Side-chain substitutions in a minibinder against a Metallosphaera metal-binding protein

The target is a metal-binding protein from Metallosphaera, with the sequence: MAKEESKYSREAEKAVKEGRVIELRTREGGPPLFVFMAREKGSHRDHIVGPTSCDCEYFLFHGILEGEGSCIHIQAYNIASRNESFRKIVVKREELKEILTEIFAYGKSLKLRKLISSR

The starting design is a minibinder of 91 residues: SMRAYVEKVMRLVRKAVAEVKRLRERGEATRESVAKVISDVFFDNIGTIQTPVIRYLILKLLKGEMNEDEAREFLRRFLRAAGVFTEEEMQ

Predicted complex (target, then binder):
Amino acid sequence: MAKEESKYSREAEKAVKEGRVIELRTREGGPPLFVFMAREKGSHRDHIVGPTSCDCEYFLFHGILEGEGSCIHIQAYNIASRNESFRKIVVKREELKEILTEIFAYGKSLKLRKLISSR
Amino acid sequence: SMRAYVEKVMRLVRKAVAEVKRLRERGEATRESVAKVISDVFFDNIGTIQTPVIRYLILKLLKGEMNEDEAREFLRRFLRAAGVFTEEEMQ
């Protein structure tokens, strides 16, 4: 058989394989923040994501207008969670705030990319 | 409860809107300083389901494209879509 139809898109699976579903924790403790990191090429944004929600336009509008939706970012989160394949990064509290600020101000976090490239 | 949770989020949103307005009055509002206000709200609430929607609501209120009642309704719909509360809890 061709393959069992995955409940997850190929793009979500690819993002997990490429290590773009990031688990950020602070050295000081507390709950993690999960980020779906956009590819370097293109105009897509980094997204804050979880098991049932995302800050992307698809989820914010499709989920609200149609009652429920699962964007590729949520799908990628759930693949990574099931497979225990998040890319894990531990940062200082101040660094986590910087990452958030960059995502909100500019759409992508340069700080996050530097952390990944140095590891 | 759902109602209490919505009002907690609205207090955070209102606080952020007020802080951005103060930055504007002082001539200190920039893309980065506004983003910092929003990220401070996120940071204090990391791990809560409302975090993805808070930035959206703050920006809509600042632009006058929503009033607070509209923001509450949008948030309720978001929470239903995100599956945070059971149907009984949504009543």
């Amino acid at each position: 058989m061709a393959k069992e139809e995955s409940k997850y898109s190929r793009e979500a699976e690819k993002a997990v394989k490429e290590g773009r579903v990031i688990e950020l924790r602070t050295r000081e403790g507390g709950p993690p923040l999960f980020v779906f990191m956009a590819r370097e090429k293109g105009s897509h944004r980094d997204h804050i994501v979880g098991p049932t929600s995302c800050d992307c336009e698809y989820f914010l509008f499709h989920g609200i207008l149609e009652g429920e939706g699962s964007c590729i970012h949520i799908q990628a989160y759930n693949i990574a969670s099931r497979n225990e394949s998040f890319r894990k990064i531990v940062v200082k509290r101040e660094e986590l705030k910087e990452i958030l600020t960059e995502i909100f101000a500019y759409g992508k976090s340069l700080k996050l990319r530097k952390l990944i490239s140095s590891r | 409860s759902m109602r209490a949770y919505v009002e907690k989020v609205m207090r955070l949103v209102r606080k952020a809107v007020a802080e951005v307005k103060r930055l504007r009055e002082r001539g200190e509002a920039t893309r980065e300083s506004v983003a910092k206000v929003i990220s401070d709200v996120f940071f204090d609430n990391i791990g809560t389901i409302q975090t993805p929607v808070i930035r959206y609501l703050i920006l809509k209120l600042l632009k006058g494209e929503m009033n607070e009642d509209e923001a509450r309704e949008f948030l309720r719909r978001f929470l239903r879509a995100a599956g945070v509360f059971t149907e009984e809890e949504m009543q």

All structures and binding outcomes described here are computed predictions, and none has been measured.

The first variant introduces p.Ala82Arg into the starting design, which serves as the template until a variant outranks it. Ala82, in binder helix 4, hydrogen-bonds through its backbone to target Thr52. The variant ranks about level with the template and is set aside. The arginine bonds to the backbone of target Thr52 and Gly69 and lies against Thr52 and Phe59, but these added contacts bring no evident benefit.

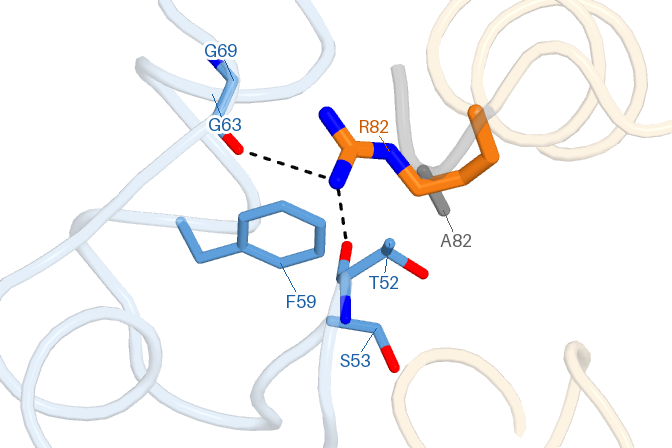
The p.Ala82Arg site, with the old side chain in gray, the new one in orange, and target Thr52, Phe59, Gly69 and their neighbours in blue. These views use one predicted model apiece and draw its polar contacts as dashes; some don't hold up in repeat predictions, and the text doesn't count them.

In the same helix, p.Phe78Asp replaces a ring that rests on target Phe59, Leu60 and Ile64. The mutation is predicted to impair binding, so Phe78 stays. Aspartate reaches only Ile64, and it probably both uncovers the hydrophobic patch and places a charge where little can compensate for it.

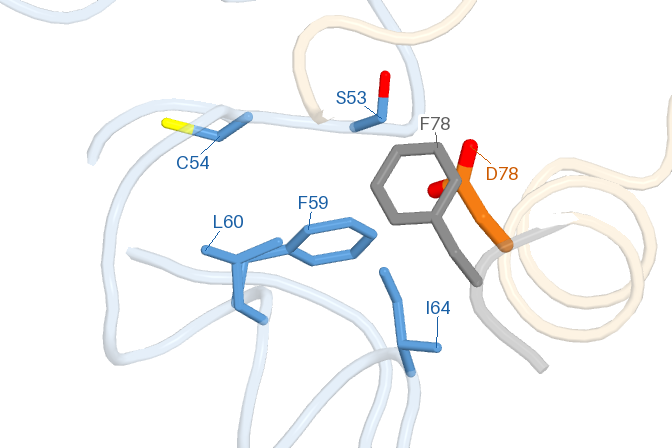
The p.Phe78Asp site beside target Phe59, Leu60 and Ile64.

Mutation p.Asp40Ala, in binder helix 2, removes a carboxylate that forms a salt bridge with target Lys97. Predicted binding is essentially unchanged, and the template stands. Alanine has no stable contact with the target, which suggests that the bridge contributes little, as is common for ion pairs that compete with water.

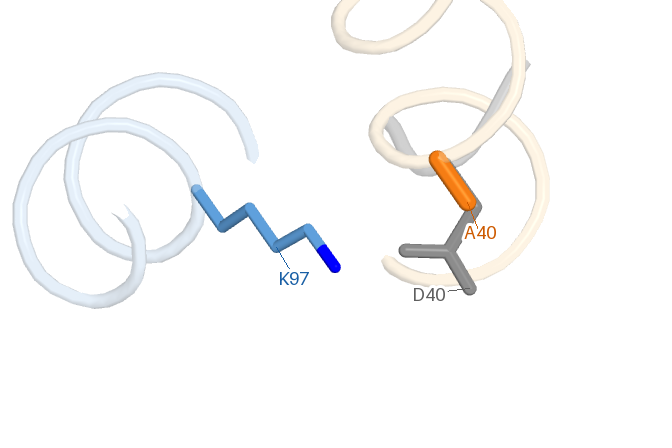
The p.Asp40Ala site facing target Lys97.

With p.Arg77Met, the change falls on a helix 4 residue that leans on target Ile64. This variant scores below the template and is dropped. Methionine touches target Leu65 instead, while binder Ser39 and Phe42 lose their contacts with target Leu100 and Phe104, respectively. A small shift of the whole binder may therefore be responsible.

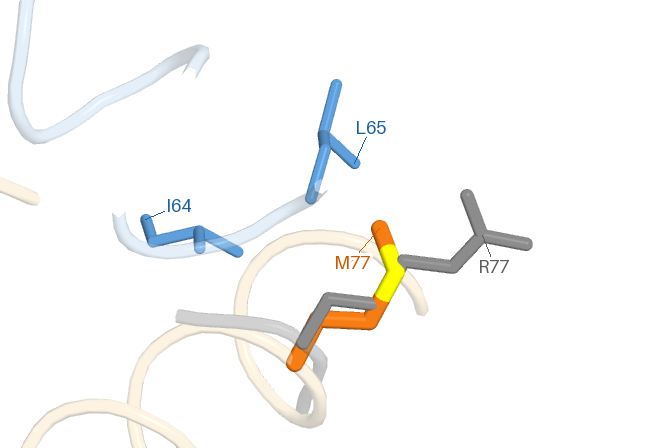
The p.Arg77Met site with target Ile64 and Leu65.

The mutation p.Ile38Val shortens a helix 2 side chain in contact with target Phe104. It makes no appreciable difference to the ranking and is not kept. Valine still meets the ring, so the extra carbon of isoleucine appears dispensable.

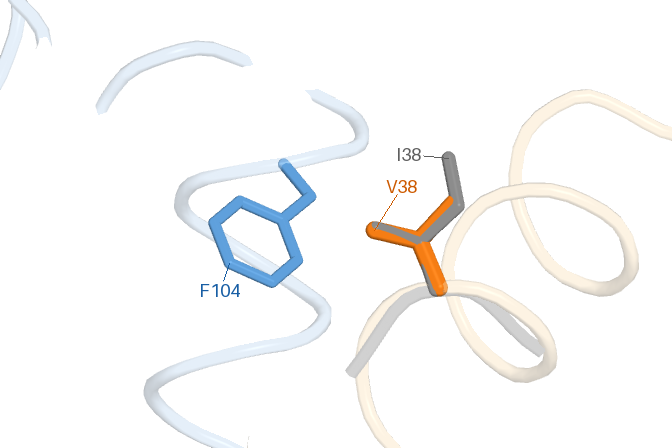
The p.Ile38Val site next to target Phe104.

One turn away, p.Ala35Thr alters a residue whose methyl group sits against target Thr101, Phe104 and Ala105. The variant ranks far lower than the template, and alanine is retained. No reliable binding arrangement is predicted, so the threonine's contacts cannot be described. A plausible inference is that the chains approach too closely here to admit a branched, polar side chain.

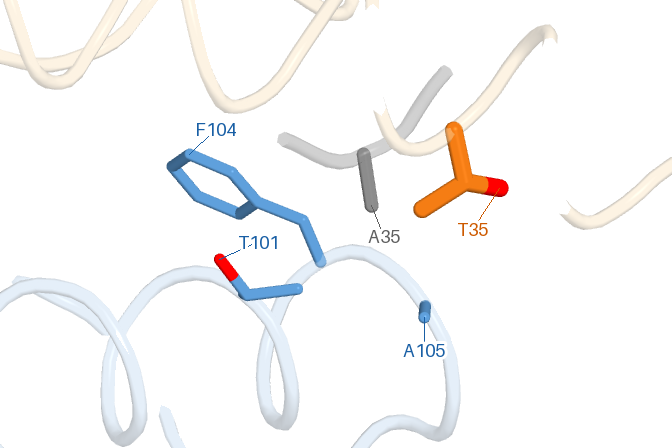
The p.Ala35Thr site with target Thr101, Phe104 and Ala105.

In helix 4, p.Ala81Val enlarges a residue that touches only target Gly63. The mutation is predicted to improve binding, and this variant becomes the template. Valine keeps that contact and extends to target Phe59, Ile64 and Gly69, while binder Phe74 gains target Leu65 and binder Phe78 loses target Leu60. The added methyl groups probably fill spare room beside the hydrophobic patch.

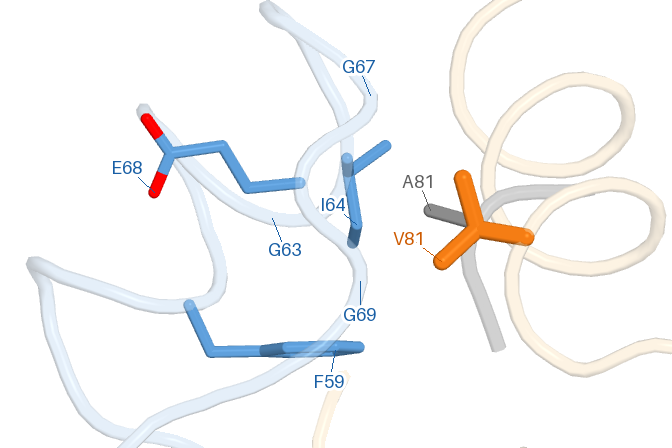
The p.Ala81Val site among target Phe59, Gly63, Ile64 and Gly69.

On this template, p.Glu32Lys reverses the charge of a helix 2 residue that lies against target Tyr106 and hydrogen-bonds to it. The two designs score about the same, and Glu32 stays. Lysine only grazes target Thr101, Ala105 and Tyr106, implying that the lost hydrogen bond carries little weight.

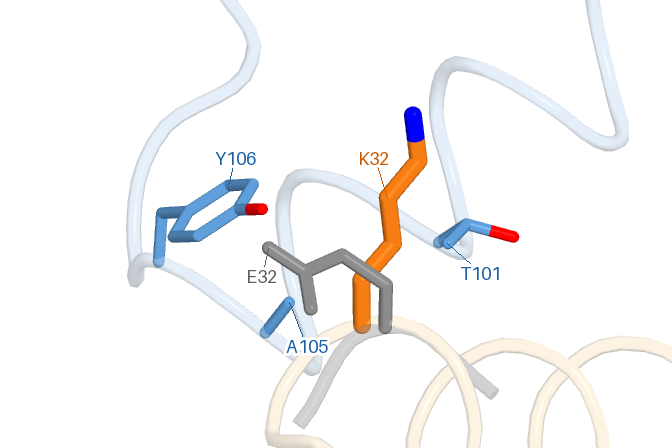
The p.Glu32Lys site near target Thr101, Ala105 and Tyr106.

Mutation p.Phe43Tyr adds a hydroxyl to a helix 2 ring lying along target Arg93, Leu96 and Lys97. The ranking hardly moves, and the mutation is not adopted. Tyrosine meets the same residues, and its hydroxyl apparently finds no useful partner.

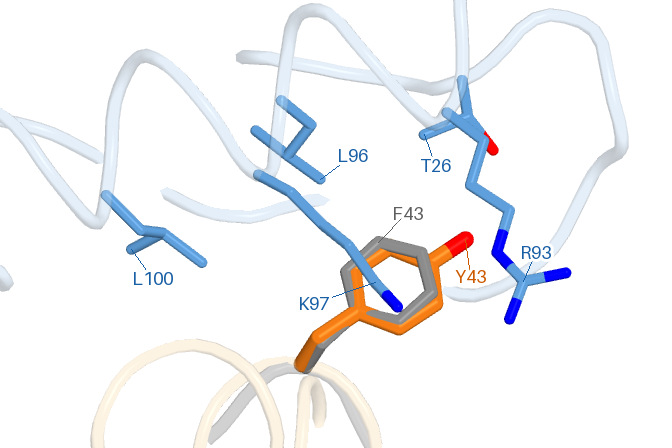
The p.Phe43Tyr site with target Arg93, Leu96 and Lys97.

The variant p.Lys36Asn changes a helix 2 lysine that is only in glancing contact with target Thr101. It is predicted to bind about as tightly as the template, which is retained. Asparagine hydrogen-bonds to target Lys97, but binder Ala35 loses contact with target Thr101, and the two effects may be small or may cancel.

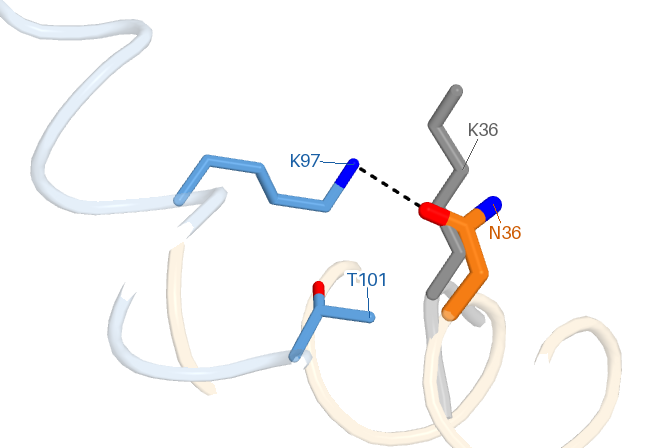
The p.Lys36Asn site near target Lys97 and Thr101.

In the binder loop after helix 2, p.Ile46Phe replaces a side chain that touches target Pro31 and Leu33. The predicted effect is neutral, and Ile46 remains. The ring finds no lasting hold on the target, and binder Phe42 loses target Phe104. That the ranking holds suggests the loop contact is of secondary importance.

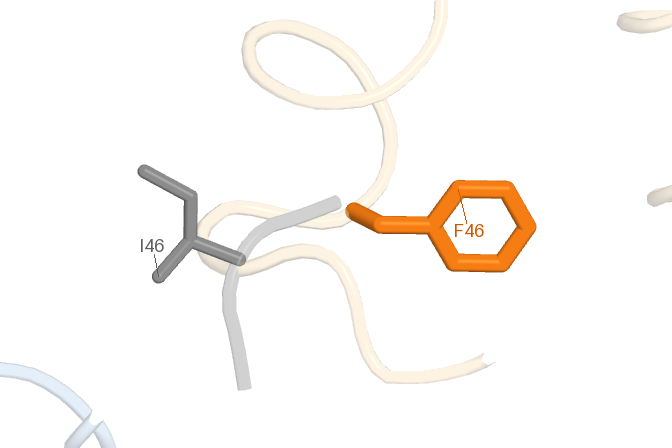
The p.Ile46Phe site, with the old binder laid onto the new pose and no target residue near enough to be drawn.

Near the start of helix 3, p.Pro52Lys exchanges a proline that sits against target Ser53, Cys54 and Asp55. The variant scores on a par with the template and is not carried forward. Lysine preserves those contacts and adds target Ile48 and Val49, although it forms no salt bridge with Asp55. The cost of ordering a flexible chain may offset its wider reach.

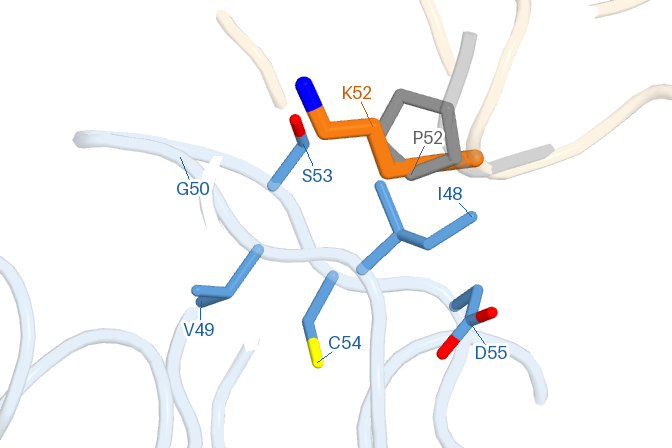
The p.Pro52Lys site with target Ile48, Val49, Ser53, Cys54 and Asp55.

Also in helix 3, p.Arg55Met replaces an arginine that lies on target Phe104 and hydrogen-bonds to its backbone, close to the like charge of target Arg45. The variant is predicted to bind more weakly, so Arg55 is kept. Methionine maintains the contact with Phe104 but cannot donate the hydrogen bond. That bond seems to be worth more than relief from the repulsion, even with a new bond between binder Gln50 and target Ser53.

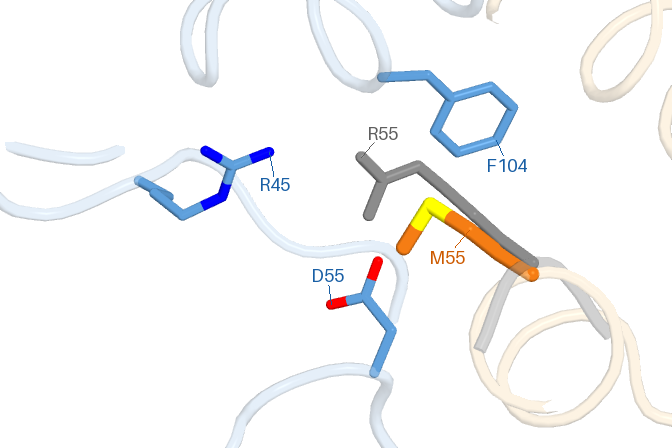
The p.Arg55Met site with target Arg45, Asp55 and Phe104.

Mutation p.Phe42Ile concerns a helix 2 ring that, in the current template, contacts target Leu33, Ile48, Leu100 and Phe104. The variant ranks higher and becomes the template, carrying Val81 with it. Isoleucine itself meets only Leu100 and Phe104. Elsewhere, binder Ile46 reaches target Pro32, binder Pro52 reaches target Ile48, and the backbone of binder Ile49 bonds to target Ser53, although binder Phe74 loses target Leu60. The smaller side chain may let the adjoining loop and helix settle closer to the target.

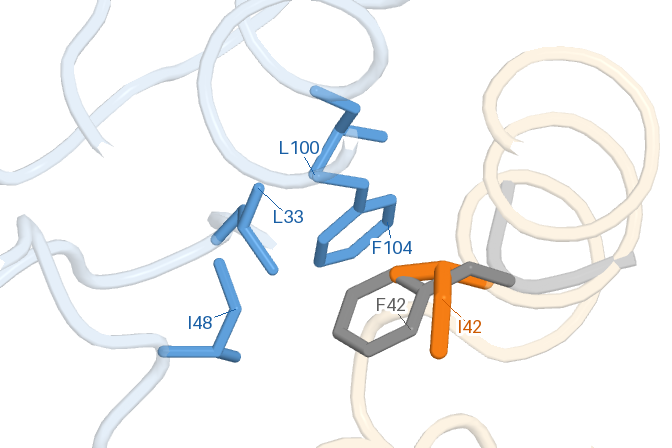
The p.Phe42Ile site among target Leu33, Ile48, Leu100 and Phe104.

Early in helix 2, p.Arg31Gly removes a side chain that rests against target Ala105 and Tyr106. Predicted binding stays much the same, and the template is unchanged. Glycine scarcely reaches Ala105, and binder Glu32 no longer lies against target Tyr106, so this edge of the interface appears to contribute little.

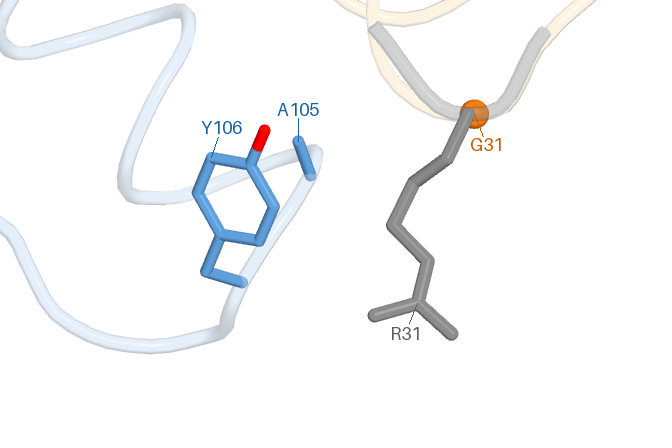
The p.Arg31Gly site beside target Ala105 and Tyr106.

The variant p.Ala35Met puts a long, flexible side chain in place of the alanine facing target Thr101, Phe104 and Ala105. It scores far below the template and is discarded. Methionine touches Phe104 and Ala105 but loses Thr101. Since polar threonine and nonpolar methionine both fare so poorly, size is the likeliest constraint at this position.

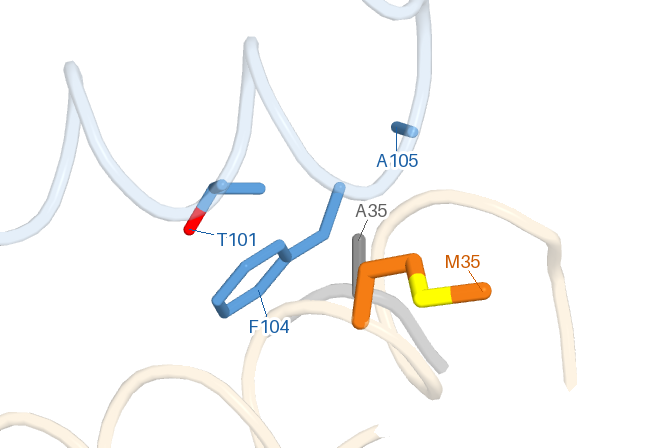
The p.Ala35Met site with target Thr101, Phe104 and Ala105.

With p.Phe43Val, a compact branched residue replaces the ring that now touches target Thr26, Arg93, Leu96 and Lys97. The variant is predicted to bind more tightly and becomes the template, retaining Ile42 and Val81. Valine gives up Thr26, keeps the others, adds target Leu100 and hydrogen-bonds through its backbone to Arg93. Nearby, binder Asp44 forms a salt bridge with target Arg93, and binder Asp40 and Ile42 settle against target Lys97 and Ile48, respectively. Contacts from binder Ile46, Ile49 and Val81 to target Pro32, Ser53 and Gly69, in that order, are lost. As tyrosine makes no difference here, reduced bulk probably explains the gain by letting this end of helix 2 sit closer.

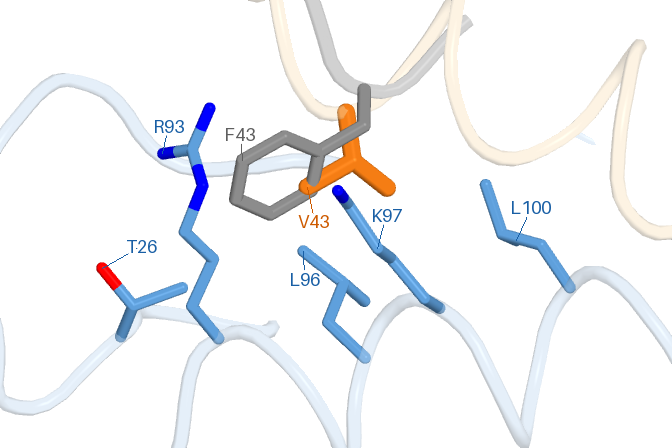
The p.Phe43Val site with target Thr26, Arg93, Leu96, Lys97 and Leu100.

Mutation p.Arg31Trp substitutes a large aromatic group for the arginine lying on target Ala105 and Tyr106. The variant ranks alongside the template and is not taken up. Tryptophan merely brushes Ala105. Together with the glycine result, this suggests a position largely indifferent to side-chain size.

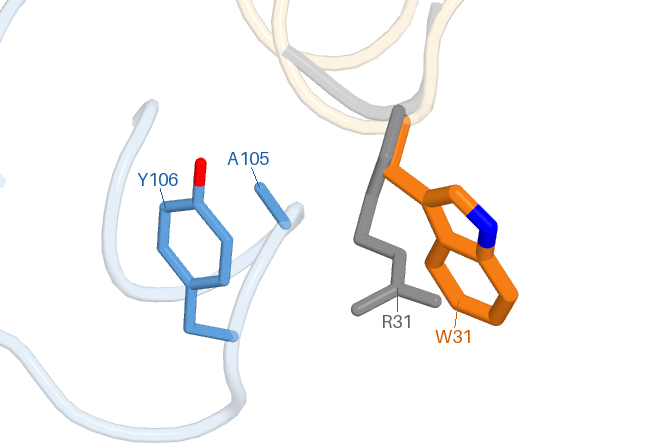
The p.Arg31Trp site beside target Ala105 and Tyr106.

The variant p.Lys36Arg preserves the charge of the lysine that skims target Thr101. No clear change in binding is predicted, and Lys36 stays. Arginine forms a salt bridge with target Glu94 but also lies against the like-charged target Lys97, so attraction and repulsion may roughly balance.

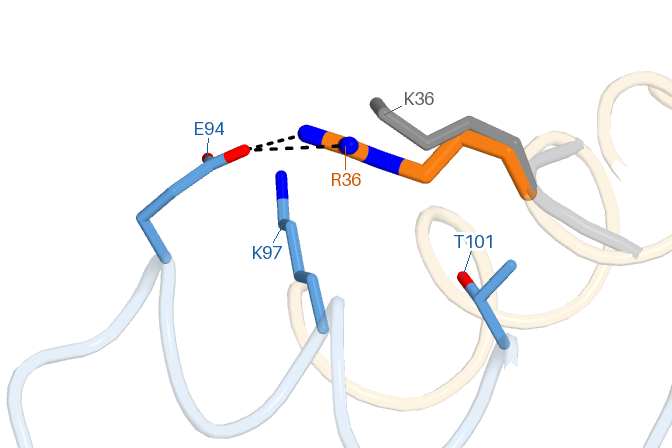
The p.Lys36Arg site with target Glu94, Lys97 and Thr101.

The best design overall is p.Phe42Ile/p.Phe43Val/p.Ala81Val, which ranks far higher than the starting design and has a confidently predicted interface. Its sequence is: SMRAYVEKVMRLVRKAVAEVKRLRERGEATRESVAKVISDVIVDNIGTIQTPVIRYLILKLLKGEMNEDEAREFLRRFLRVAGVFTEEEMQ

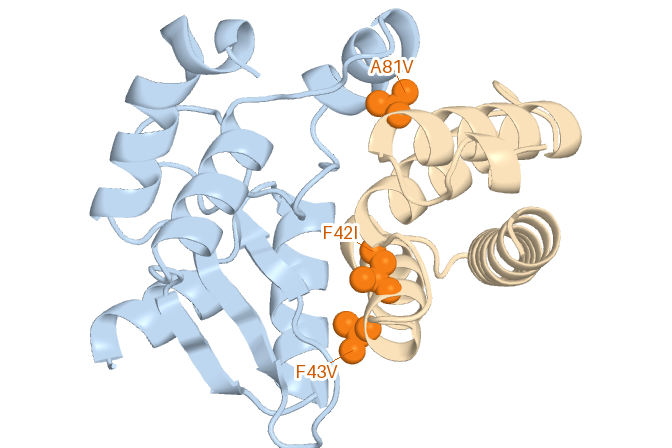
The final complex, with the target in pale blue, the binder in pale orange and the side chains changed by p.Phe42Ile/p.Phe43Val/p.Ala81Val as orange spheres.

Taken together, the predictions favor a binder that fits closely against two largely hydrophobic surfaces of the target. The first is the target helix running from Arg93 to Tyr106, which binder helix 2 covers. Here the predictions favor alanine at binder position 35, where both larger residues tried are heavily penalized, and branched aliphatic side chains over aromatic rings at positions 42 and 43, specifically isoleucine and valine. Either isoleucine or valine serves at position 38. From helix 3, arginine is preferred to methionine at position 55, probably for its hydrogen bond to the backbone of target Phe104.

The second surface is formed by target Phe59, Leu60, Gly63 and Ile64 and is met by binder helix 4. It favors the hydrophobic ring of binder Phe78, valine over alanine at position 81, and arginine over methionine at position 77. The substitutions tried at binder positions 31, 32, 36, 40, 46, 52 and 82 leave predicted binding about the same, even where they add or remove a hydrogen bond or salt bridge. The predictions thus favor matching side-chain size to the room available on each surface, while avoiding added bulk at position 35, a carboxylate at position 78, and methionine in place of the arginines at positions 55 and 77.